# Questions at a Nanobody Interface

The target is an NTP-binding protein from Gammaproteobacteria.

Target sequence: MNGQFRAFEVRRNDPQTIAVVGDIDVHSVLLARREGEALLCEMEKACEVDLIDLGQAGSVVMSMLLCWMRLANAKSVELSIVNAPQRFSELCRASGLDRVLFGKRR

Starting design, a nanobody numbered sequentially along its chain: QVQLQESGGGLVQPGGSLRLSCAASGSISGVLRSGWYRQTPGNQRELVATITSDGRLDYADSLKGRFTISRENAENTVYLQMNSLKPEDTAIYYCKYVFTDTLGYTRLYWGQGTQVTVSS

This is the structural model for those sequences.
């Protein structure tokens, strides 16, 4: 039985979408990363990572997304990050990661 | 602001054809991928077909040869031509757009769905 409070959720919303919901920090990011990797392993061809409900998120979430992108590339799954909140997009840009995370791969 | 408008669904006899359309309007600077999914009661939404901005096509294996996805030159309307329809094709069909808005953000929108019913 899991009695631990969790401020985040990583779930499959449809065959090609992973939703990331809530707040992810240094203490929760490893678990969130592993849950997304498990979902990605079940996916084929394409995956949208939907951040419409992403809460508080710092640089560790950028690292998590890069890990997911590397796994997706290894599986030949086209991963796109969509609906990123403006505050997170600006953080990524200030860190020099906006093109890597949000730019289009052909 | 972006709106999706689906049309073309309805009732058709087995062996018949329908053409679905989904027009996107509003603050769109470019469409990255669009396509069609379908859902029956009690089941997960499943892939039908997608098309990327550079023209790559992807179909559910069981639907190849019967269904064709295409788009208009303006990239804001996607079509699904459905031929040789069978009762098992009965579902709600949803269009999905992944696009860049005019502020540069990447968005994902779903249409409201259109019913396709194939019955004898």

All structures and effects described here are computed from modelled interfaces; none has been measured by experiment.

## 1. Y105N

Q: Tyr105 sits in the binder's CDR3, where its ring only grazes the target's Ser89. What happens when a smaller, polar asparagine takes its place?

A: The substitution is computed to be favorable, so Asn105 joins the baseline. The new side chain makes no lasting contact with the target. Perhaps the large aromatic ring was gaining little at this edge, making its loss cheap.

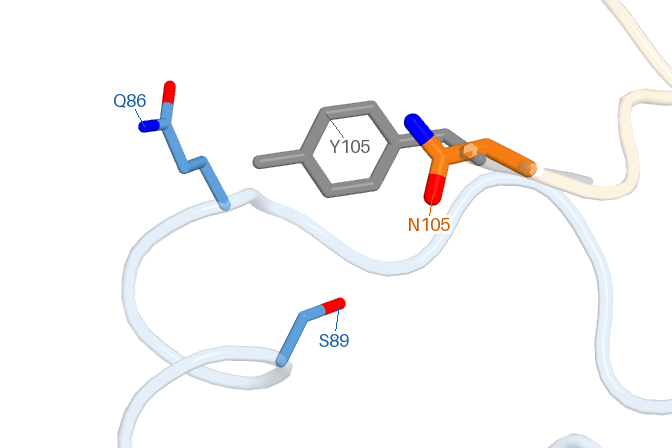
Close-up of Y105N near target residues Gln86 and Ser89, with the old side chain in gray, the new one in orange and the target in blue. The close-ups each come from a single predicted structure, whose polar contacts are dashed; some don't hold up in repeat predictions, and the text doesn't count them.

## 2. R56Y/K96R/R107Y

Q: In the baseline, Arg56 of CDR2 forms a salt bridge with the target's Glu78. In CDR3, Lys96 forms salt bridges with Asp14 and Glu48 and hydrogen-bonds to Thr17, while Arg107 lightly brushes Val82, Asn83 and Ala84. Can tyrosine replace both arginines while arginine replaces the lysine?

A: The trio is predicted to destabilize the complex severely, and the baseline stays as it was. The model does not settle on a reliable placement, so the new contacts are unknown. One plausible factor is that neutral Tyr56 cannot form a salt bridge with Glu78, but the three effects cannot be separated.

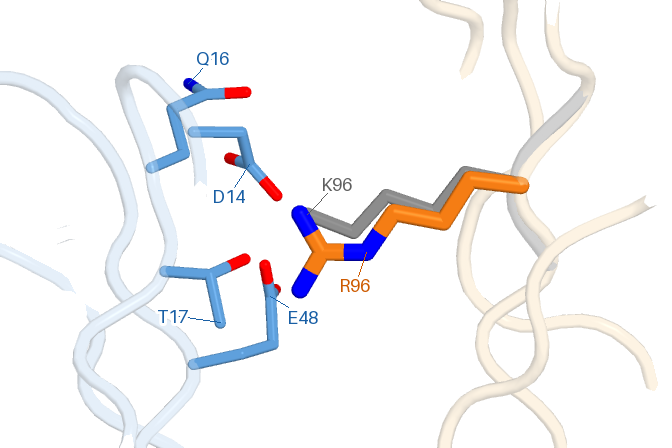
Close-up of K96R, laid onto the earlier design's pose, with target residues Asp14, Gln16, Thr17 and Glu48.

## 3. L32I/L108V

Q: Leu32 in CDR1 has no lasting contact with the target in the baseline. Leu108 in CDR3 rests against Glu48 and Val82, and its backbone hydrogen-bonds to Asn83. What if they become isoleucine and valine?

A: This pair is predicted to be very harmful, and neither substitution is kept. The binding pose is too uncertain to read contacts from. Valine is smaller than leucine and may fill the space beside Val82 less well, though L32I could also contribute.

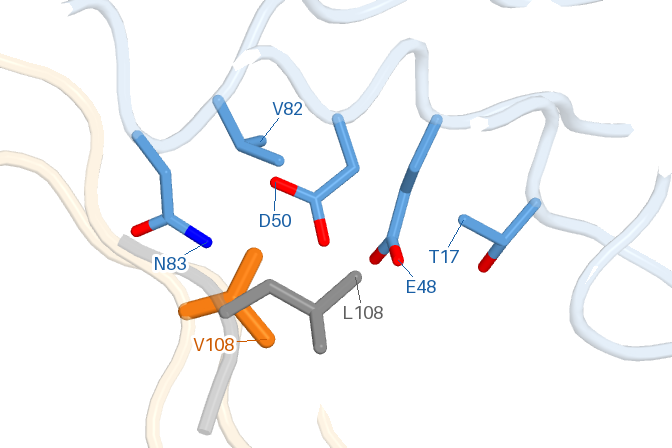
Close-up of L108V with target residues Thr17, Glu48, Asp50, Val82 and Asn83.

## 4. D58E/F99I

Q: Asp58 in CDR2 forms a salt bridge with the target's Lys45, while Phe99 in CDR3 has no stable partner. How does the design respond to a longer acid at 58 and a non-aromatic side chain at 99?

A: Together they are predicted to stabilize the complex, and both enter the baseline. Glu58 now lies against Lys45 and hydrogen-bonds to Gln16, although the salt bridge is no longer seen; Ile99 still lacks a lasting contact. The extra length of glutamate may help it reach Gln16, but the pair's benefit cannot be assigned to either change.

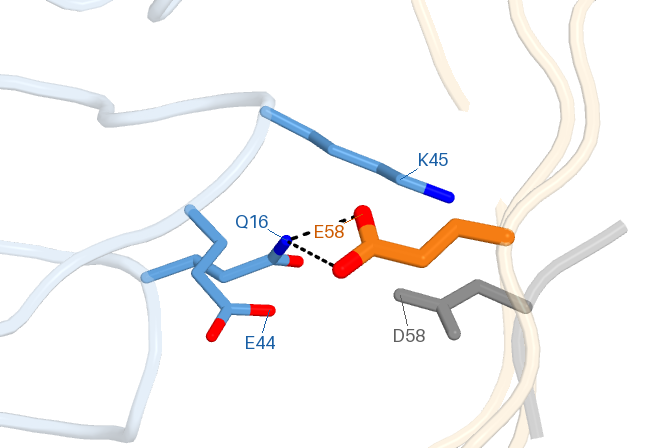
Close-up of D58E with target residues Gln16, Glu44 and Lys45.

## 5. R33K/L57W/E58R

Q: Arg33 in CDR1 forms a salt bridge with Glu48, hydrogen-bonds to Gln16 and lies against Ala46. In CDR2, Leu57 skims Lys45, while Glu58 contacts Lys45 and Gln16. What follows from lysine at 33, tryptophan at 57 and arginine at 58?

A: The combination is computed to be strongly unfavorable, leaving the baseline unchanged. No trustworthy arrangement emerges from the model. Arg58 would bring positive charge toward Lys45, a likely source of repulsion, but the other two substitutions may matter as well.

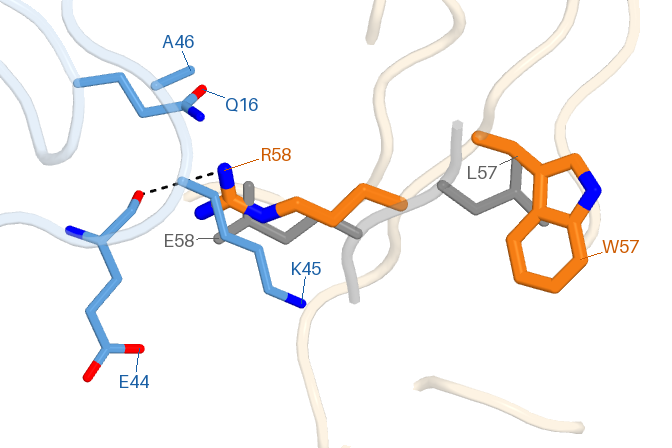
Close-up of E58R and L57W with target residues Gln16, Glu44, Lys45 and Ala46.

## 6. N105Y

Q: Asn105, now in the baseline, has no firm contact with the target. With Glu58 and Ile99 also in place, how does the design fare if tyrosine returns to this CDR3 position?

A: It is predicted to be very harmful, so Asn105 stays. Tyr105 makes only glancing contact with Gln86 and Ser89, while Arg33 loses its hydrogen bond to Gln16. The bulk of the ring may disturb the interface more than its slight contacts repay.

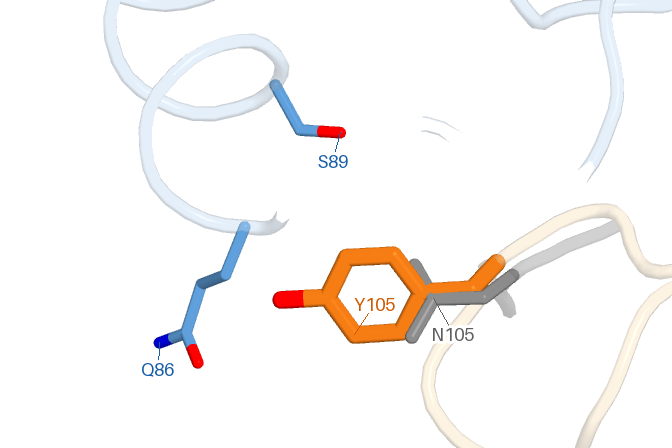
Close-up of N105Y with target residues Gln86 and Ser89.

## 7. K96N/T100Y

Q: Lys96 carries salt bridges to Asp14 and Glu48 and a hydrogen bond to Thr17. Thr100, also in CDR3, has no steady partner. Could asparagine and tyrosine serve in their places?

A: The pair is predicted to destabilize the complex by a large margin, and the baseline is retained. Its binding pose cannot be trusted in detail. Asparagine is uncharged and cannot replace the lysine's salt bridges, a probable cost, though T100Y is not tested separately.

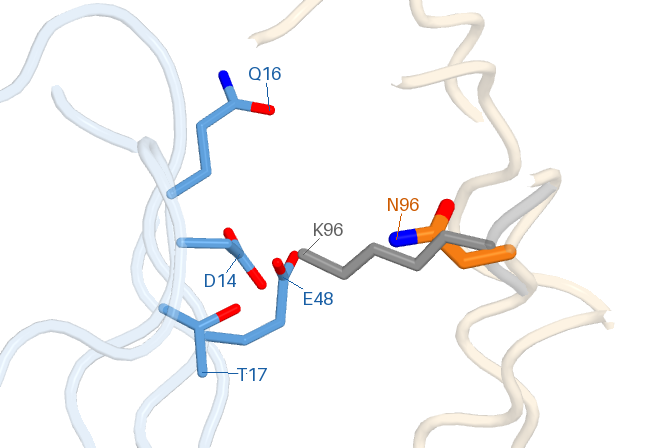
Close-up of K96N, laid onto the earlier design's pose, with target residues Asp14, Gln16, Thr17 and Glu48.

## 8. T52R/R56E/K96R

Q: Thr52 in CDR2 lightly touches Glu78, its neighbor Arg56 forms a salt bridge with that same residue, and Lys96 engages Asp14, Glu48 and Thr17. What if arginine is placed at 52 and 96, and glutamate at 56?

A: The outcome is computed to be strongly unfavorable; nothing is carried forward. Arg52 takes up a salt bridge with Glu78, Glu56 only skims Lys45, and Arg96 reproduces the lysine's contacts. With so many interactions replaced or preserved, the contacts do not explain the size of the loss.

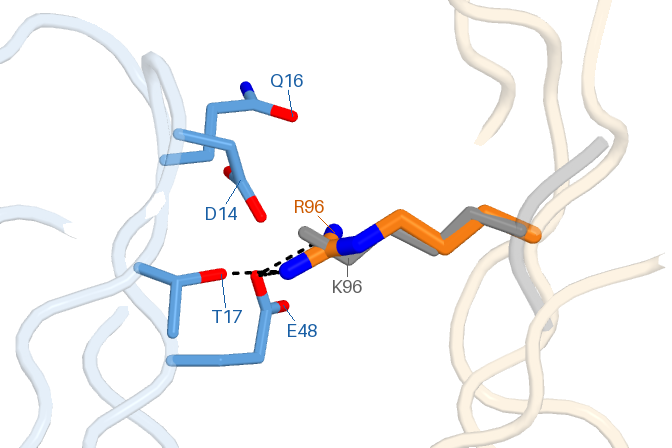
Close-up of K96R with target residues Asp14, Gln16, Thr17 and Glu48.

## 9. T52N

Q: Thr52 has only a slight contact with Glu78. Does asparagine, introduced alone, make more of this CDR2 position?

A: By itself, the substitution is predicted to be very harmful, and Thr52 remains in the baseline. Asn52 touches Glu78 as lightly as threonine did, so the contacts offer no explanation for the drop.

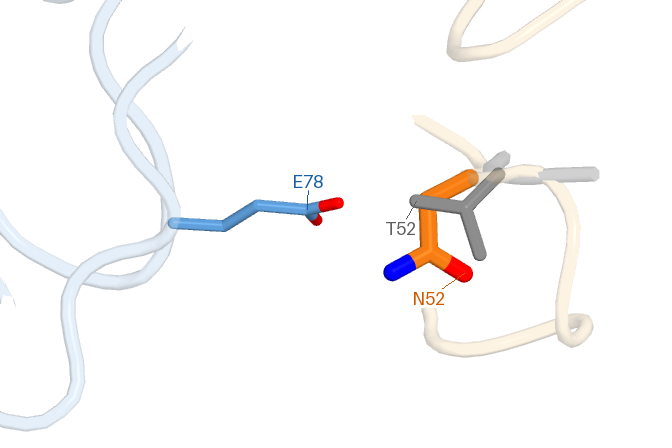
Close-up of T52N with target residue Glu78.

## 10. T100L/T106S

Q: Thr100 has no steady contact. Thr106, further along CDR3, lies against Val82 and shares a backbone-to-backbone hydrogen bond with Asn83. Are leucine and serine acceptable here?

A: The pair is computed to be unfavorable, though less drastically than many large losses, and the baseline holds. Leu100 finds no lasting partner, and Ser106 keeps both of threonine's interactions. The listed contacts therefore give no reason for the decline.

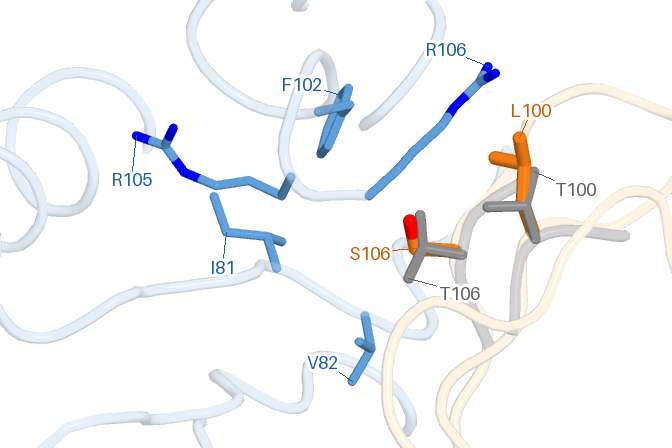
Close-up of T106S and T100L with target residues Ile81, Val82, Phe102, Arg105 and Arg106.

## 11. L108M

Q: Leu108 lies against Glu48 and Val82 while its backbone hydrogen-bonds to Asn83. Would methionine, also hydrophobic but more flexible, suit the same spot?

A: It is predicted to be harmful, and Leu108 stays. Met108 keeps the earlier interactions and additionally reaches Thr17 and Asp50. More contacts do not bring a better result; methionine's flexibility may carry a cost that contacts alone do not show.

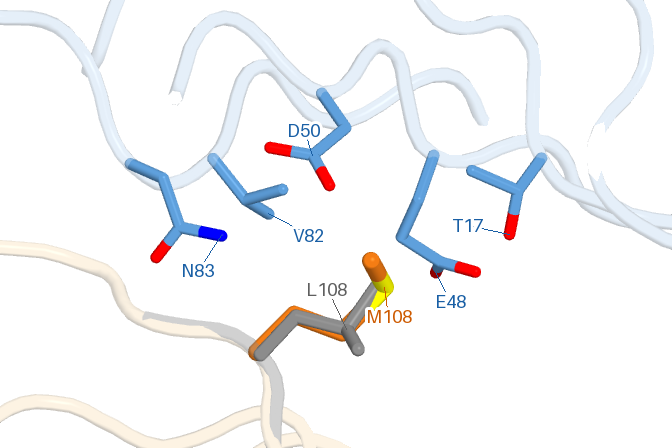
Close-up of L108M with target residues Thr17, Glu48, Asp50, Val82 and Asn83.

## 12. T52N/D54E/D101N

Q: Thr52 lightly touches Glu78, while Asp54 in CDR2 and Asp101 in CDR3 have no stable partners. What happens when T52N is combined with a longer acid at 54 and a neutral asparagine at 101?

A: This trio is predicted to be helpful, and all three substitutions join the baseline. Asn52 now hydrogen-bonds to Glu78, Glu54 and Asn101 remain without lasting contacts, and Thr106 no longer rests against Val82. The polar match between Asn52 and Glu78 may contribute, but only in this company, since T52N alone fares badly.

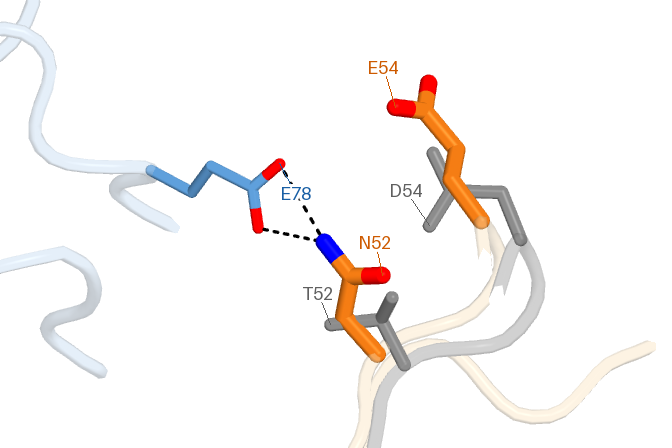
Close-up of T52N and D54E with target residue Glu78.

## 13. L108Y

Q: Leu108 still lies against Glu48 and Val82, with its backbone bonded to Asn83. Can the site take a large aromatic side chain?

A: Tyrosine is computed to be strongly unfavorable, so leucine is kept. The model gives no dependable placement. Tyr108 is probably too bulky for the space leucine occupies.

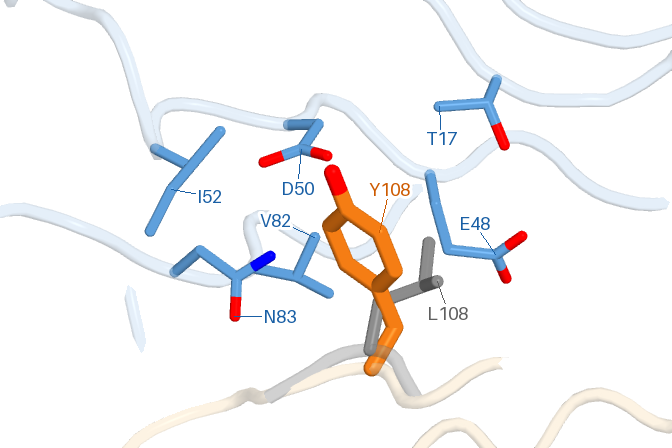
Close-up of L108Y, laid onto the earlier design's pose, with target residues Thr17, Glu48, Asp50, Ile52, Val82 and Asn83.

## 14. R33I/E58N

Q: Arg33 engages Glu48, Gln16 and Ala46; Glu58 engages Gln16 and Lys45. What if isoleucine and asparagine remove both charges?

A: The design is predicted to destabilize the complex severely, and the baseline is unchanged. Its contacts cannot be read with confidence. Losing charges that face opposite charges on the target is a likely cost, although the two positions cannot be judged separately.

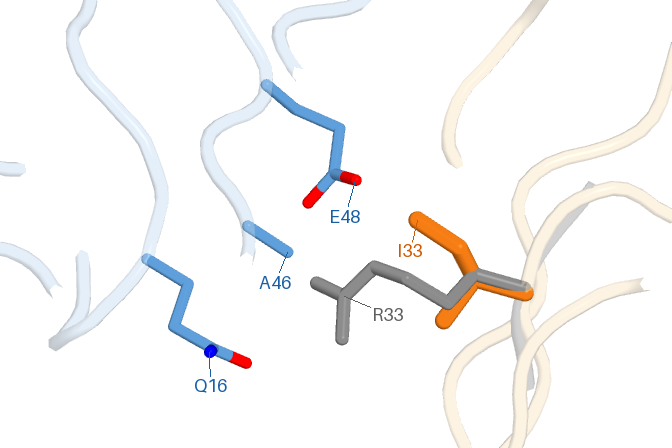
Close-up of R33I, laid onto the earlier design's pose, with target residues Gln16, Ala46 and Glu48.

## 15. R33S/L108I

Q: This design puts a short serine in place of Arg33, the partner of Glu48, and isoleucine in place of Leu108, the neighbor of Val82. Is either role preserved?

A: The pair is predicted to be very harmful, and neither substitution is adopted. No pose is reliable enough to show what replaces the old contacts. Ser33 cannot form a salt bridge with Glu48, a probable weakness, while the share due to L108I is unknown.

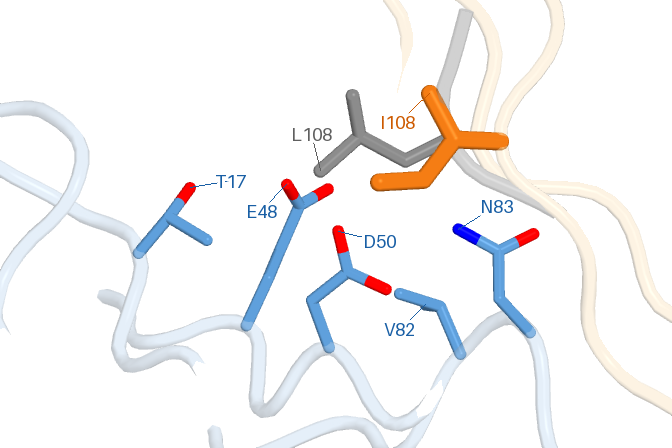
Close-up of L108I with target residues Thr17, Glu48, Asp50, Val82 and Asn83.

## 16. R33Y/T106S

Q: Arg33 keeps its salt bridge with Glu48 and its contacts with Gln16 and Ala46, while Thr106 retains its backbone-to-backbone hydrogen bond with Asn83. What do tyrosine and serine do at these positions?

A: Together they are computed to be strongly unfavorable, and the baseline stands. The modelled placement is again uncertain. Tyrosine offers an aromatic ring but no positive charge for Glu48, which may be part of the problem; T106S could add to it.

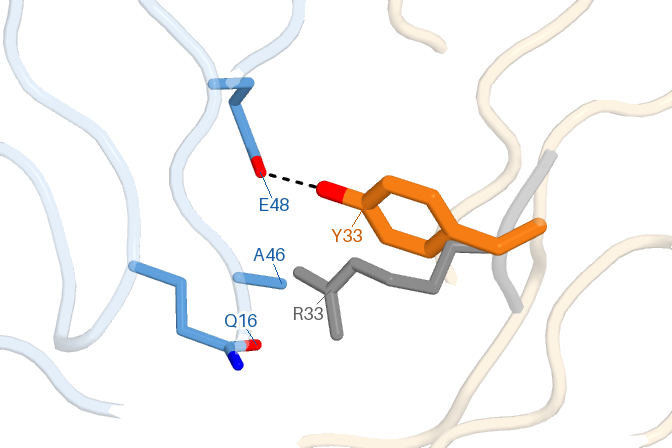
Close-up of R33Y with target residues Gln16, Ala46 and Glu48.

## The final design

The best design is the baseline from design 12, carrying T52N, D54E, D58E, F99I, D101N and Y105N. It is predicted to be far better than the start, with a confidently modelled interface.

Final sequence: QVQLQESGGGLVQPGGSLRLSCAASGSISGVLRSGWYRQTPGNQRELVATINSEGRLEYADSLKGRFTISRENAENTVYLQMNSLKPEDTAIYYCKYVITNTLGNTRLYWGQGTQVTVSS

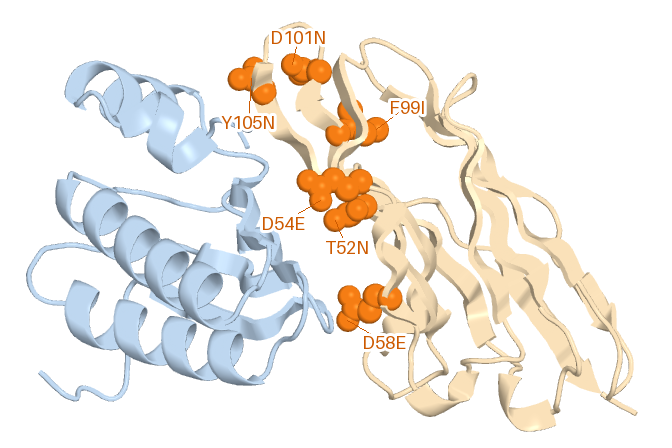
The whole final complex, with the target in pale blue, the binder in pale orange and the side chains that differ from the start as orange spheres.

## What this target wants from a binder

The predictions favor positive charge facing the target's acidic residues. Arg33 pairs with Glu48, and Lys96 with Asp14 and Glu48. Every replacement tried at either position fares far worse, but always alongside other substitutions. Even charge-preserving R33K and K96R appear only in failing combinations, so charge alone may not be enough.

At 58, an acid suits the neighborhood of Lys45; glutamate is favored together with F99I, while arginine and asparagine appear in losing groups. At 52, asparagine is best treated as dependent on context: it is harmful alone but helpful with D54E and D101N.

Leucine is the safest choice at 108, beside Val82. Methionine and tyrosine each lose on their own, and valine and isoleucine lose in pairs. Thr106 is also best left alone, since both pairs containing serine there decline. At 105, avoid tyrosine: asparagine is favored in both direct comparisons, despite making no lasting contact. A good binder here needs well-matched charges and a fitting hydrophobic side chain, and a longer list of contacts is no guarantee of a better prediction.